A minibinder for a DUF2935 domain-containing protein

The target is a DUF2935 domain-containing protein from Acholeplasmataceae.

Target sequence: MNMEHELIYNEYAGWLLEHEELLSKLKQLDSLLLFRFENVLNVVDHLYNKLIDDPTYNEDDHDNFSFGFHYLHTQVEEIKKILVNLYNNDYLAMNVDAKKVNLLLNTIDFQHELLDLENYDAQSMEQLLNFETLIISKLTNKEKIDETLYKQLDDMSLQIFKRLNIEYYPIDSIFLEIADELGIIKE

Starting binder sequence: SEEVERLANAFLGFNRAVLEQLEDADNDPDFFTGNPEGVARLARAVDAALDFFPYSMARLREIKRERRQ

Computed backbone of the complex, before any changes:
Amino acid sequence: MNMEHELIYNEYAGWLLEHEELLSKLKQLDSLLLFRFENVLNVVDHLYNKLIDDPTYNEDDHDNFSFGFHYLHTQVEEIKKILVNLYNNDYLAMNVDAKKVNLLLNTIDFQHELLDLENYDAQSMEQLLNFETLIISKLTNKEKIDETLYKQLDDMSLQIFKRLNIEYYPIDSIFLEIADELGIIKE
Amino acid sequence: SEEVERLANAFLGFNRAVLEQLEDADNDPDFFTGNPEGVARLARAVDAALDFFPYSMARLREIKRERRQ
Repeated sequence: MNMEHELIYNEYAGWLLEHEELLSKLKQLDSLLLFRFENVLNVVDHLYNKLIDDPTYNEDDHDNFSFGFHYLHTQVEEIKKILVNLYNNDYLAMNVDAKKVNLLLNTIDFQHELLDLENYDAQSMEQLLNFETLIISKLTNKEKIDETLYKQLDDMSLQIFKRLNIEYYPIDSIFLEIADELGIIKE
Repeated sequence: SEEVERLANAFLGFNRAVLEQLEDADNDPDFFTGNPEGVARLARAVDAALDFFPYSMARLREIKRERRQ
């Protein structure tokens, strides 16, 4: 076992002990929003146990462990910062509508880029422009962003997928593909 | 292509899940005052979705450049 590799394995073990209560609470929430974090944690823990017990070193497993541990460490530090900021208890509530608008506009921008990549569908581009105009109008008039807009966006997304022959994947499959694309999980 | 399908589903699925959680939180009158761990988790999820956007856009644009070569 490489001496430098042994140091990071000891660091991970200490990090787990230090954050045992927080990590346990995050697992108990069992939320779709934490699904990526939990799967990365499981993969990193599996790789750790493999690497400390396996007399044959695997460079890819070590690299995936190191990348995954860095991801987990970064995410936990951000969670800690958010917890400190919640004394005000208004942080997210003050900005909820702005967050919704940003996520909706990001969805529209992504779909616009997707249509551009696949050689434009003029009908779909017009639908996205009309929907973007609707969102901007609601912002200008200080109207609330609500569930009706989510449903309209979902309907447009499905229509665009059909026109582009893009297969829809279940949400669980989406997480595994993100982990694979980022190199977090090797199968 | 398979990569474009994976990326589109990953981004749109994650983004929608976070939007649904924001809507649920906004409809719960006690969420922001009574659930500090839930608020922290949701804020983290929102930031992750917002950060995933520039990565996803950059990857689409990179694929576009690759197809033109």

All structures and binding outcomes described here are computed, not measured.

The first variant carries G13A, in the binder's first helix, where the glycine only grazes the target's I171. Computed binding goes up. The new methyl group rests against I171, and the binder's neighbouring L12 gains contact with the target's Y168, although the binder's N15 loses a hydrogen bond to the target's T107. Alanine probably helps by filling a small space beside a nonpolar side chain, and it also favors a helix more than glycine does. The edit is kept.

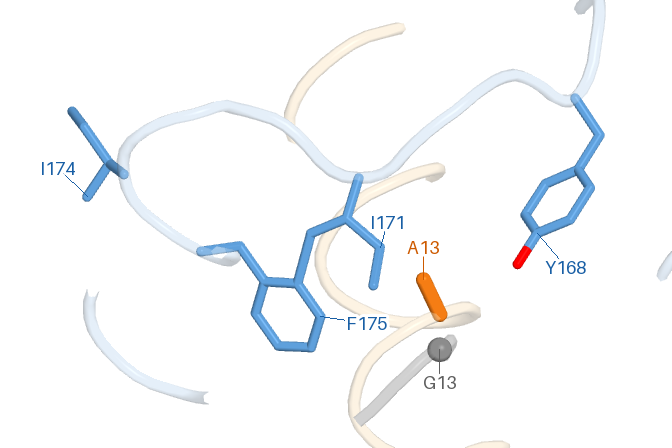
G13A with the target's Y168, I171, I174 and F175; in the close-ups, the old side chain is gray, the new one orange and the target's residues blue. These views use one predicted model apiece and draw its polar contacts as dashes; the text counts only contacts that most of the models share.

One turn earlier in the same helix, the next edit is N9H. The asparagine hydrogen-bonds to the backbone of E167 and Y169 in a target loop and lies against Y168 and Y169. This variant is predicted to bind far worse than the best design so far. Histidine keeps the bond to E167 and reaches the target's F161 and I174, but the bond to Y169 is gone, and the binder's L12 loses touch with the target's S157 and Y168. The ring may be hard to accommodate in these surroundings, though the contacts alone do not explain so large a drop. N9 stays.

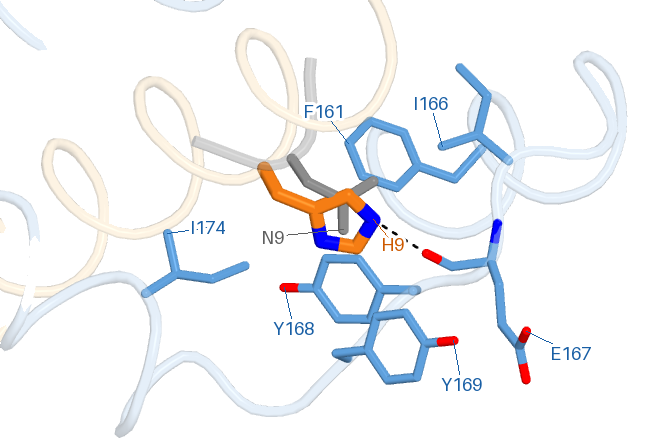
N9H with the target's F161, I166, E167, Y168, Y169 and I174.

L22W replaces a leucine, late in the first helix, that lies against the target's V96, K99 and K100. Computed binding goes down. The tryptophan touches K100 and Y150 but leaves V96 and K99, and the binder shifts on the target, so that its L7 and F11 lose contact with the target's F110 and N106, respectively. The indole seems too large for the leucine's place, with effects felt far along the helix. The edit is dropped.

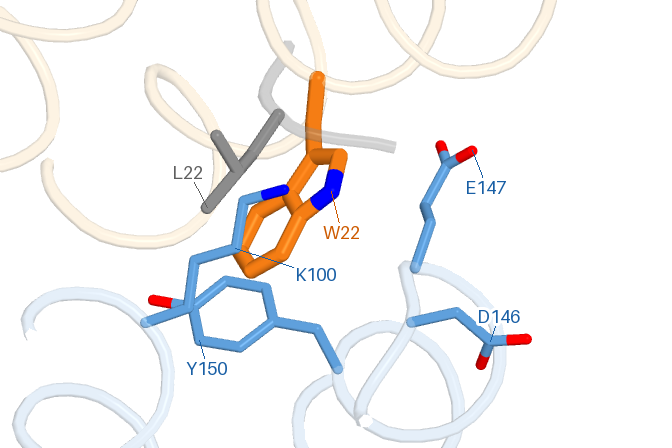
L22W with the target's K100, D146, E147 and Y150, the old binder laid onto the new pose.

In the second helix, L50N changes a leucine that sits against the target's N102 and L103. The variant is predicted to bind better. The asparagine gives up that packing and forms a hydrogen bond with N102. Elsewhere, the binder's E5 moves against the target's E167, while its F14 and R16 lose contacts with the target's F175 and Y168. The likely reason for the gain is that one amide suits another, offering N102 a polar partner that leucine cannot provide. The best design so far now carries G13A and L50N.

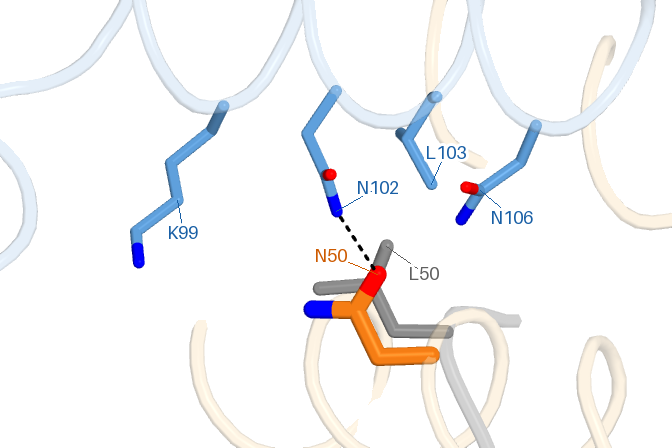
L50N with the target's K99, N102, L103 and N106.

The next variant combines R16Q and L60A. In the first helix, R16 forms a salt bridge with the target's D154; in the second, L60 lies against the target's F110 and E113. Computed binding falls sharply. No reliable bound arrangement emerges, so there are no new contacts to describe. Glutamine removes the charge opposite D154, and alanine removes most of a nonpolar side chain beside F110. Either loss could matter, and the variant cannot tell them apart. Neither edit is kept.

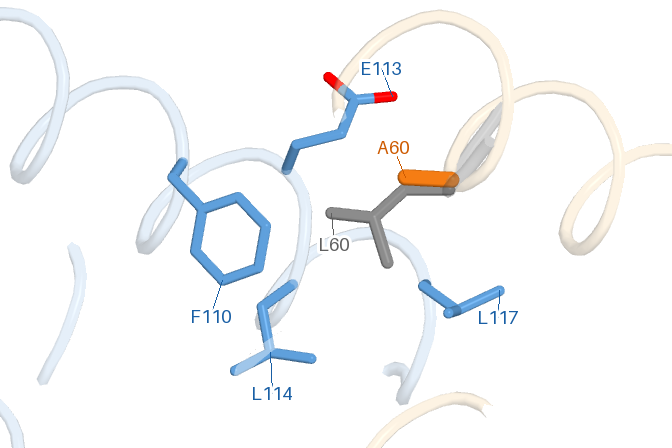
L60A with the target's F110, E113, L114 and L117, the variant laid onto the earlier design's pose.

N9H is now tried on the design that includes L50N, where the asparagine still bonds to the backbone of the target's E167 and Y169 and rests against Y168 and Y169. The prediction is for much worse binding. Histidine touches Y169 and I174 but makes neither backbone bond, the binder shifts, and its E5 loses its hold on E167. In both trials of this edit, the ring has had a glutamate one turn away at position 5, and the two may not fit against the loop together. N9 is retained.

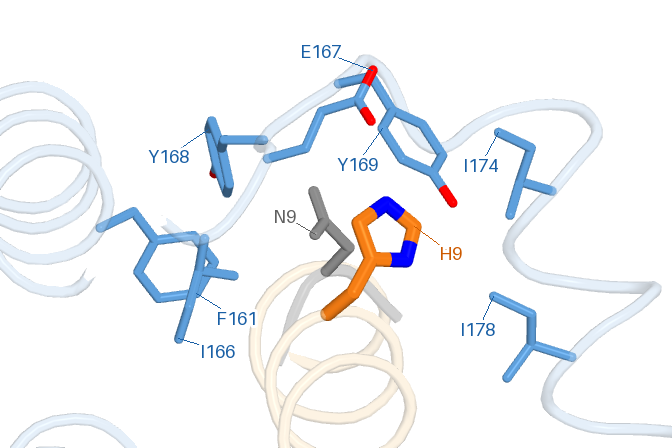
N9H with the target's F161, I166, E167, Y168, Y169, I174 and I178.

F11L alters a phenylalanine in the first helix that spans the target's N106, T107 and F110. Computed binding goes down steeply. Leucine reaches only F110, and the binder settles differently, again separating its E5 from the target's E167. Both side chains are hydrophobic, so the loss probably comes from size and shape: the broad, flat ring covers a stretch of target helix that a shorter, branched chain cannot. The phenylalanine stays.

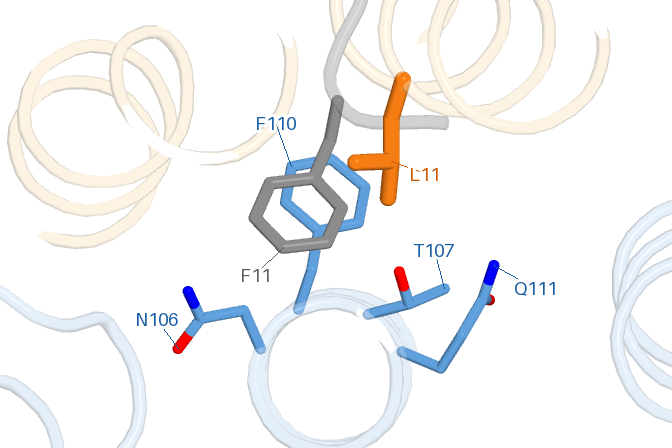
F11L with the target's N106, T107, F110 and Q111.

Near the start of the first helix, E5A replaces a glutamate that lies against the target's I166, E167 and Y169. It hydrogen-bonds to the backbone of E167 but also sits close to that residue's negative charge. Computed binding is essentially unchanged. Alanine only brushes these loop residues, and a backbone hydrogen bond appears between the binder's R6 and the target's Y169. Relief of charge repulsion may roughly offset the lost contacts. The best design so far keeps E5.

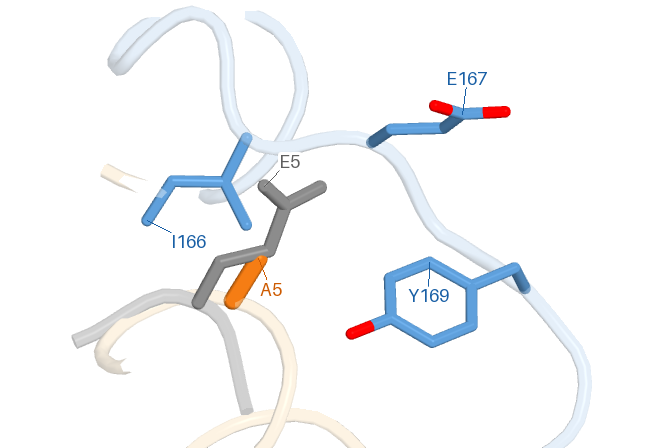
E5A with the target's I166, E167 and Y169.

E5W puts a tryptophan in place of the same glutamate, with its contacts to the target's I166, E167 and Y169. This variant is predicted to bind far worse. The indole lies against I166 and Y169, but the binder's N9 loses its bond to the E167 backbone, and its A8 and L12 lose contact with the target's F161 and S157. Alanine removes the same charge at no evident cost, so bulk is the likelier cause, perhaps by propping the helix away from the target. The edit is discarded.

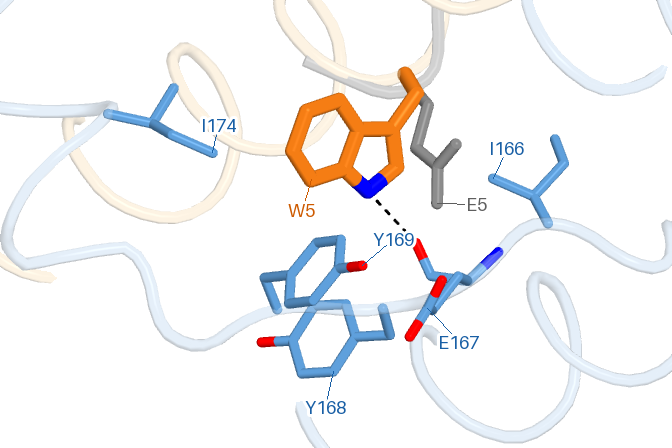
E5W with the target's I166, E167, Y168, Y169 and I174.

E5A and N9H are next made together, replacing the glutamate that lies along the target's I166, E167 and Y169 and the asparagine that bonds to the backbone of that loop. Computed binding goes up. A5 makes only glancing contact, while H9 rests against the target's F161, Y168 and Y169 and bonds to the E167 backbone. The binder's R6 and L12 gain contacts with the target's Y169 and L158.

On this same design, E5A alone makes little difference to the prediction and N9H alone is strongly unfavorable, so the gain belongs to the pair. A plausible reading is that a small, uncharged residue at position 5 lets the helix sit where histidine can use the loop's aromatic surface. Both edits join G13A and L50N in the best design so far.

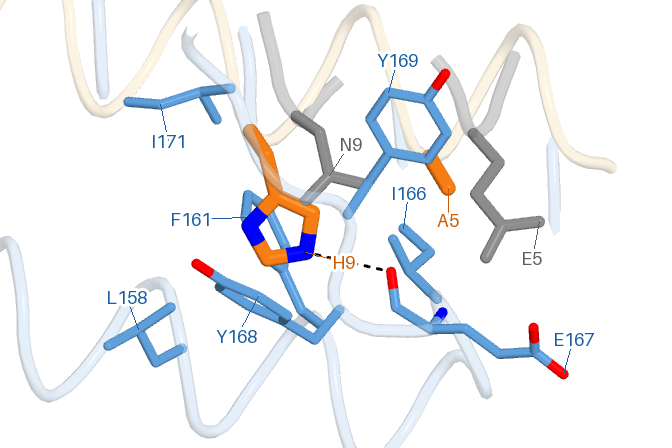
E5A and N9H with the target's L158, F161, I166, E167, Y168, Y169 and I171.

R16H changes the binder's arginine that lies against the target's D154 and forms a salt bridge with it. The variant is predicted to bind about as well as before. Histidine loses the salt bridge but touches both D154 and Y150, and a new bridge appears between the binder's D24 and the target's K186. These gains may compensate, and the bridge to D154 seems replaceable. That casts some suspicion on L60A in the earlier double edit, although glutamine is not histidine and L60A has not been tested alone. R16 stays.

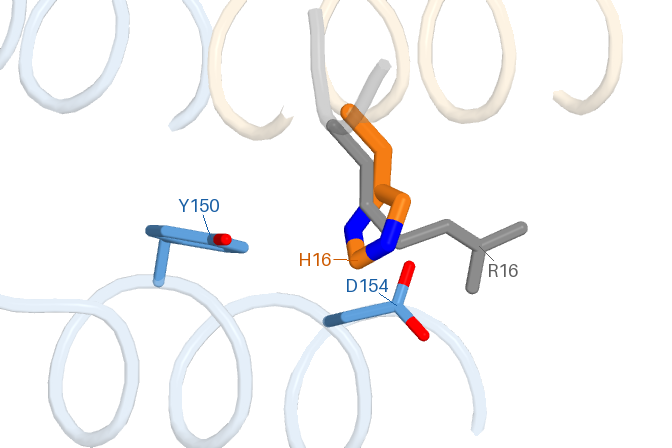
R16H with the target's Y150 and D154.

Y55H replaces a tyrosine in the second helix that has no consistent contact with the target. Computed binding holds about level. The histidine finds no lasting partner either, which suggests that this position contributes little to recognition. The edit is not carried forward.

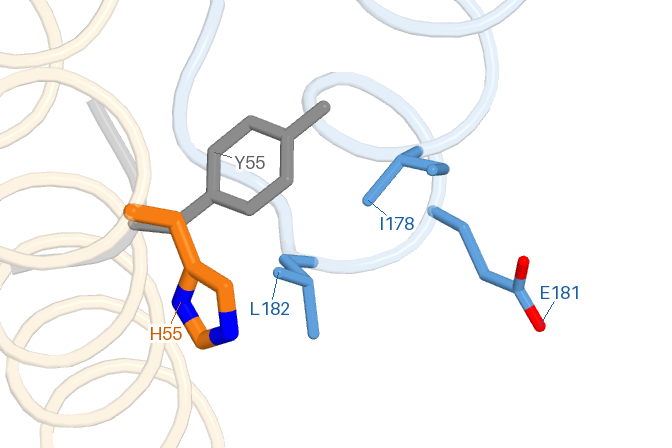
Y55H with the target's I178, E181 and L182.

Earlier in that helix, R41N changes an arginine that likewise has no regular contact with the target. There is little change in predicted binding. The asparagine just brushes the target's K186, probably too lightly to matter. The design keeps R41.

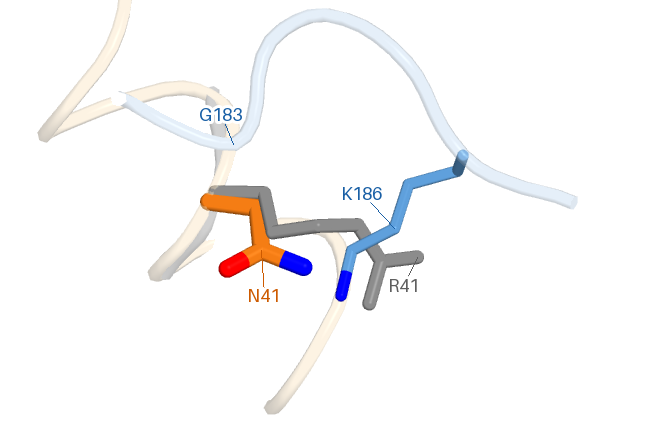
R41N with the target's G183 and K186, the old binder laid onto the new pose.

A5L enlarges the binder's alanine that only skims the target's I166, E167 and Y169. Computed binding drops a long way. Leucine makes contact with I166, but the binder's H9 loses its bond to the E167 backbone, its R6 leaves the target's Y169, and its F11 leaves the target's T107. As with tryptophan, a bulky nonpolar group here appears to gain a local contact at the expense of its neighbours. The alanine is retained.

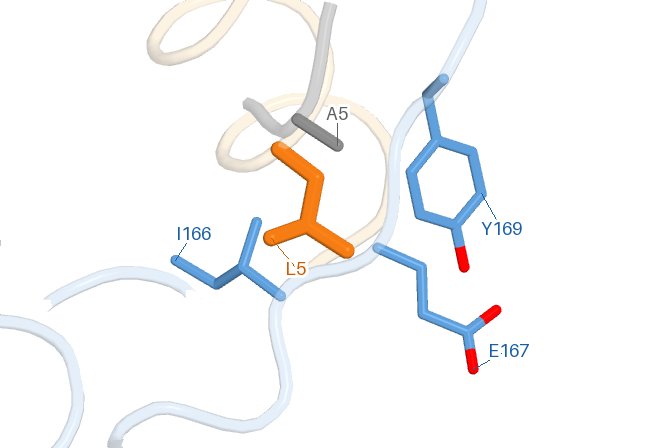
A5L with the target's I166, E167 and Y169.

At the beginning of the first helix, E2D shortens a glutamate that rests against the target's Y169. The variant is predicted to bind much the same. Aspartate keeps that contact and adds a hydrogen bond to Y169, and the binder's A5 also settles against the tyrosine. However, the new carboxylate lies near the target's E167, and repulsion may cancel the benefit. E2 stays.

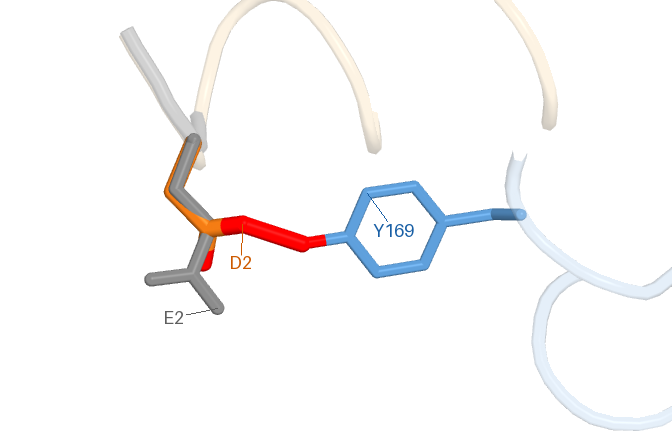
E2D with the target's Y169.

The best design overall carries E5A, N9H, G13A and L50N. It is predicted to bind far better than the starting design, and its interface is modelled with confidence.

Final binder sequence: SEEVARLAHAFLAFNRAVLEQLEDADNDPDFFTGNPEGVARLARAVDAANDFFPYSMARLREIKRERRQ

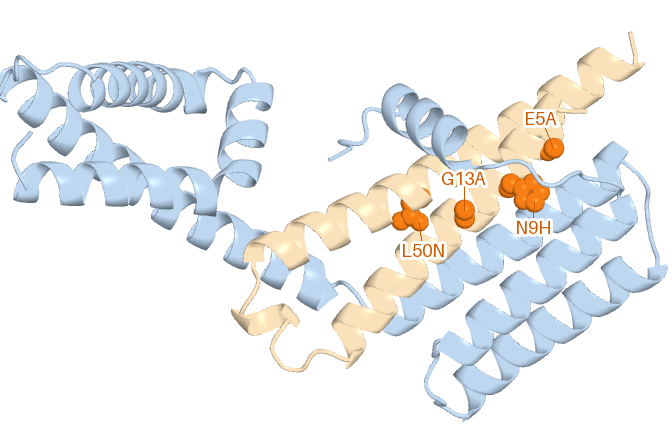
The whole final complex, with the target in pale blue, the binder in pale orange and the side chains that differ from the start as orange spheres.

Against this target, the predictions favor a first helix that fits closely along the surface. The binder's position 11 does better with phenylalanine than leucine across the target's N106, T107 and F110. Position 22 prefers leucine to tryptophan beside the target's V96, K99 and K100, and position 13 prefers alanine to glycine against the target's I171. At the target loop from I166 to Y169, positions 5 and 9 are best chosen together, with alanine at 5 and a histidine at 9 that can both pack and bond to the backbone. Bulky nonpolar residues at 5 are disfavored, as is histidine at 9 while glutamate remains at 5.

On the second helix, the predictions favor asparagine at 50 as a hydrogen-bonding partner for the target's N102. The binder's M57 and L60 help cover the target's F110, and its R61, K64 and R67 pair with the target's E113, D116 and E118, though none of these was tested singly. Position 16 accepts arginine or histidine opposite the target's D154, but R16Q together with L60A is best avoided. The edits tried at the peripheral positions 2, 41 and 55 make little computed difference. Throughout, the predictions favor side chains that suit their local partners without displacing the contacts around them.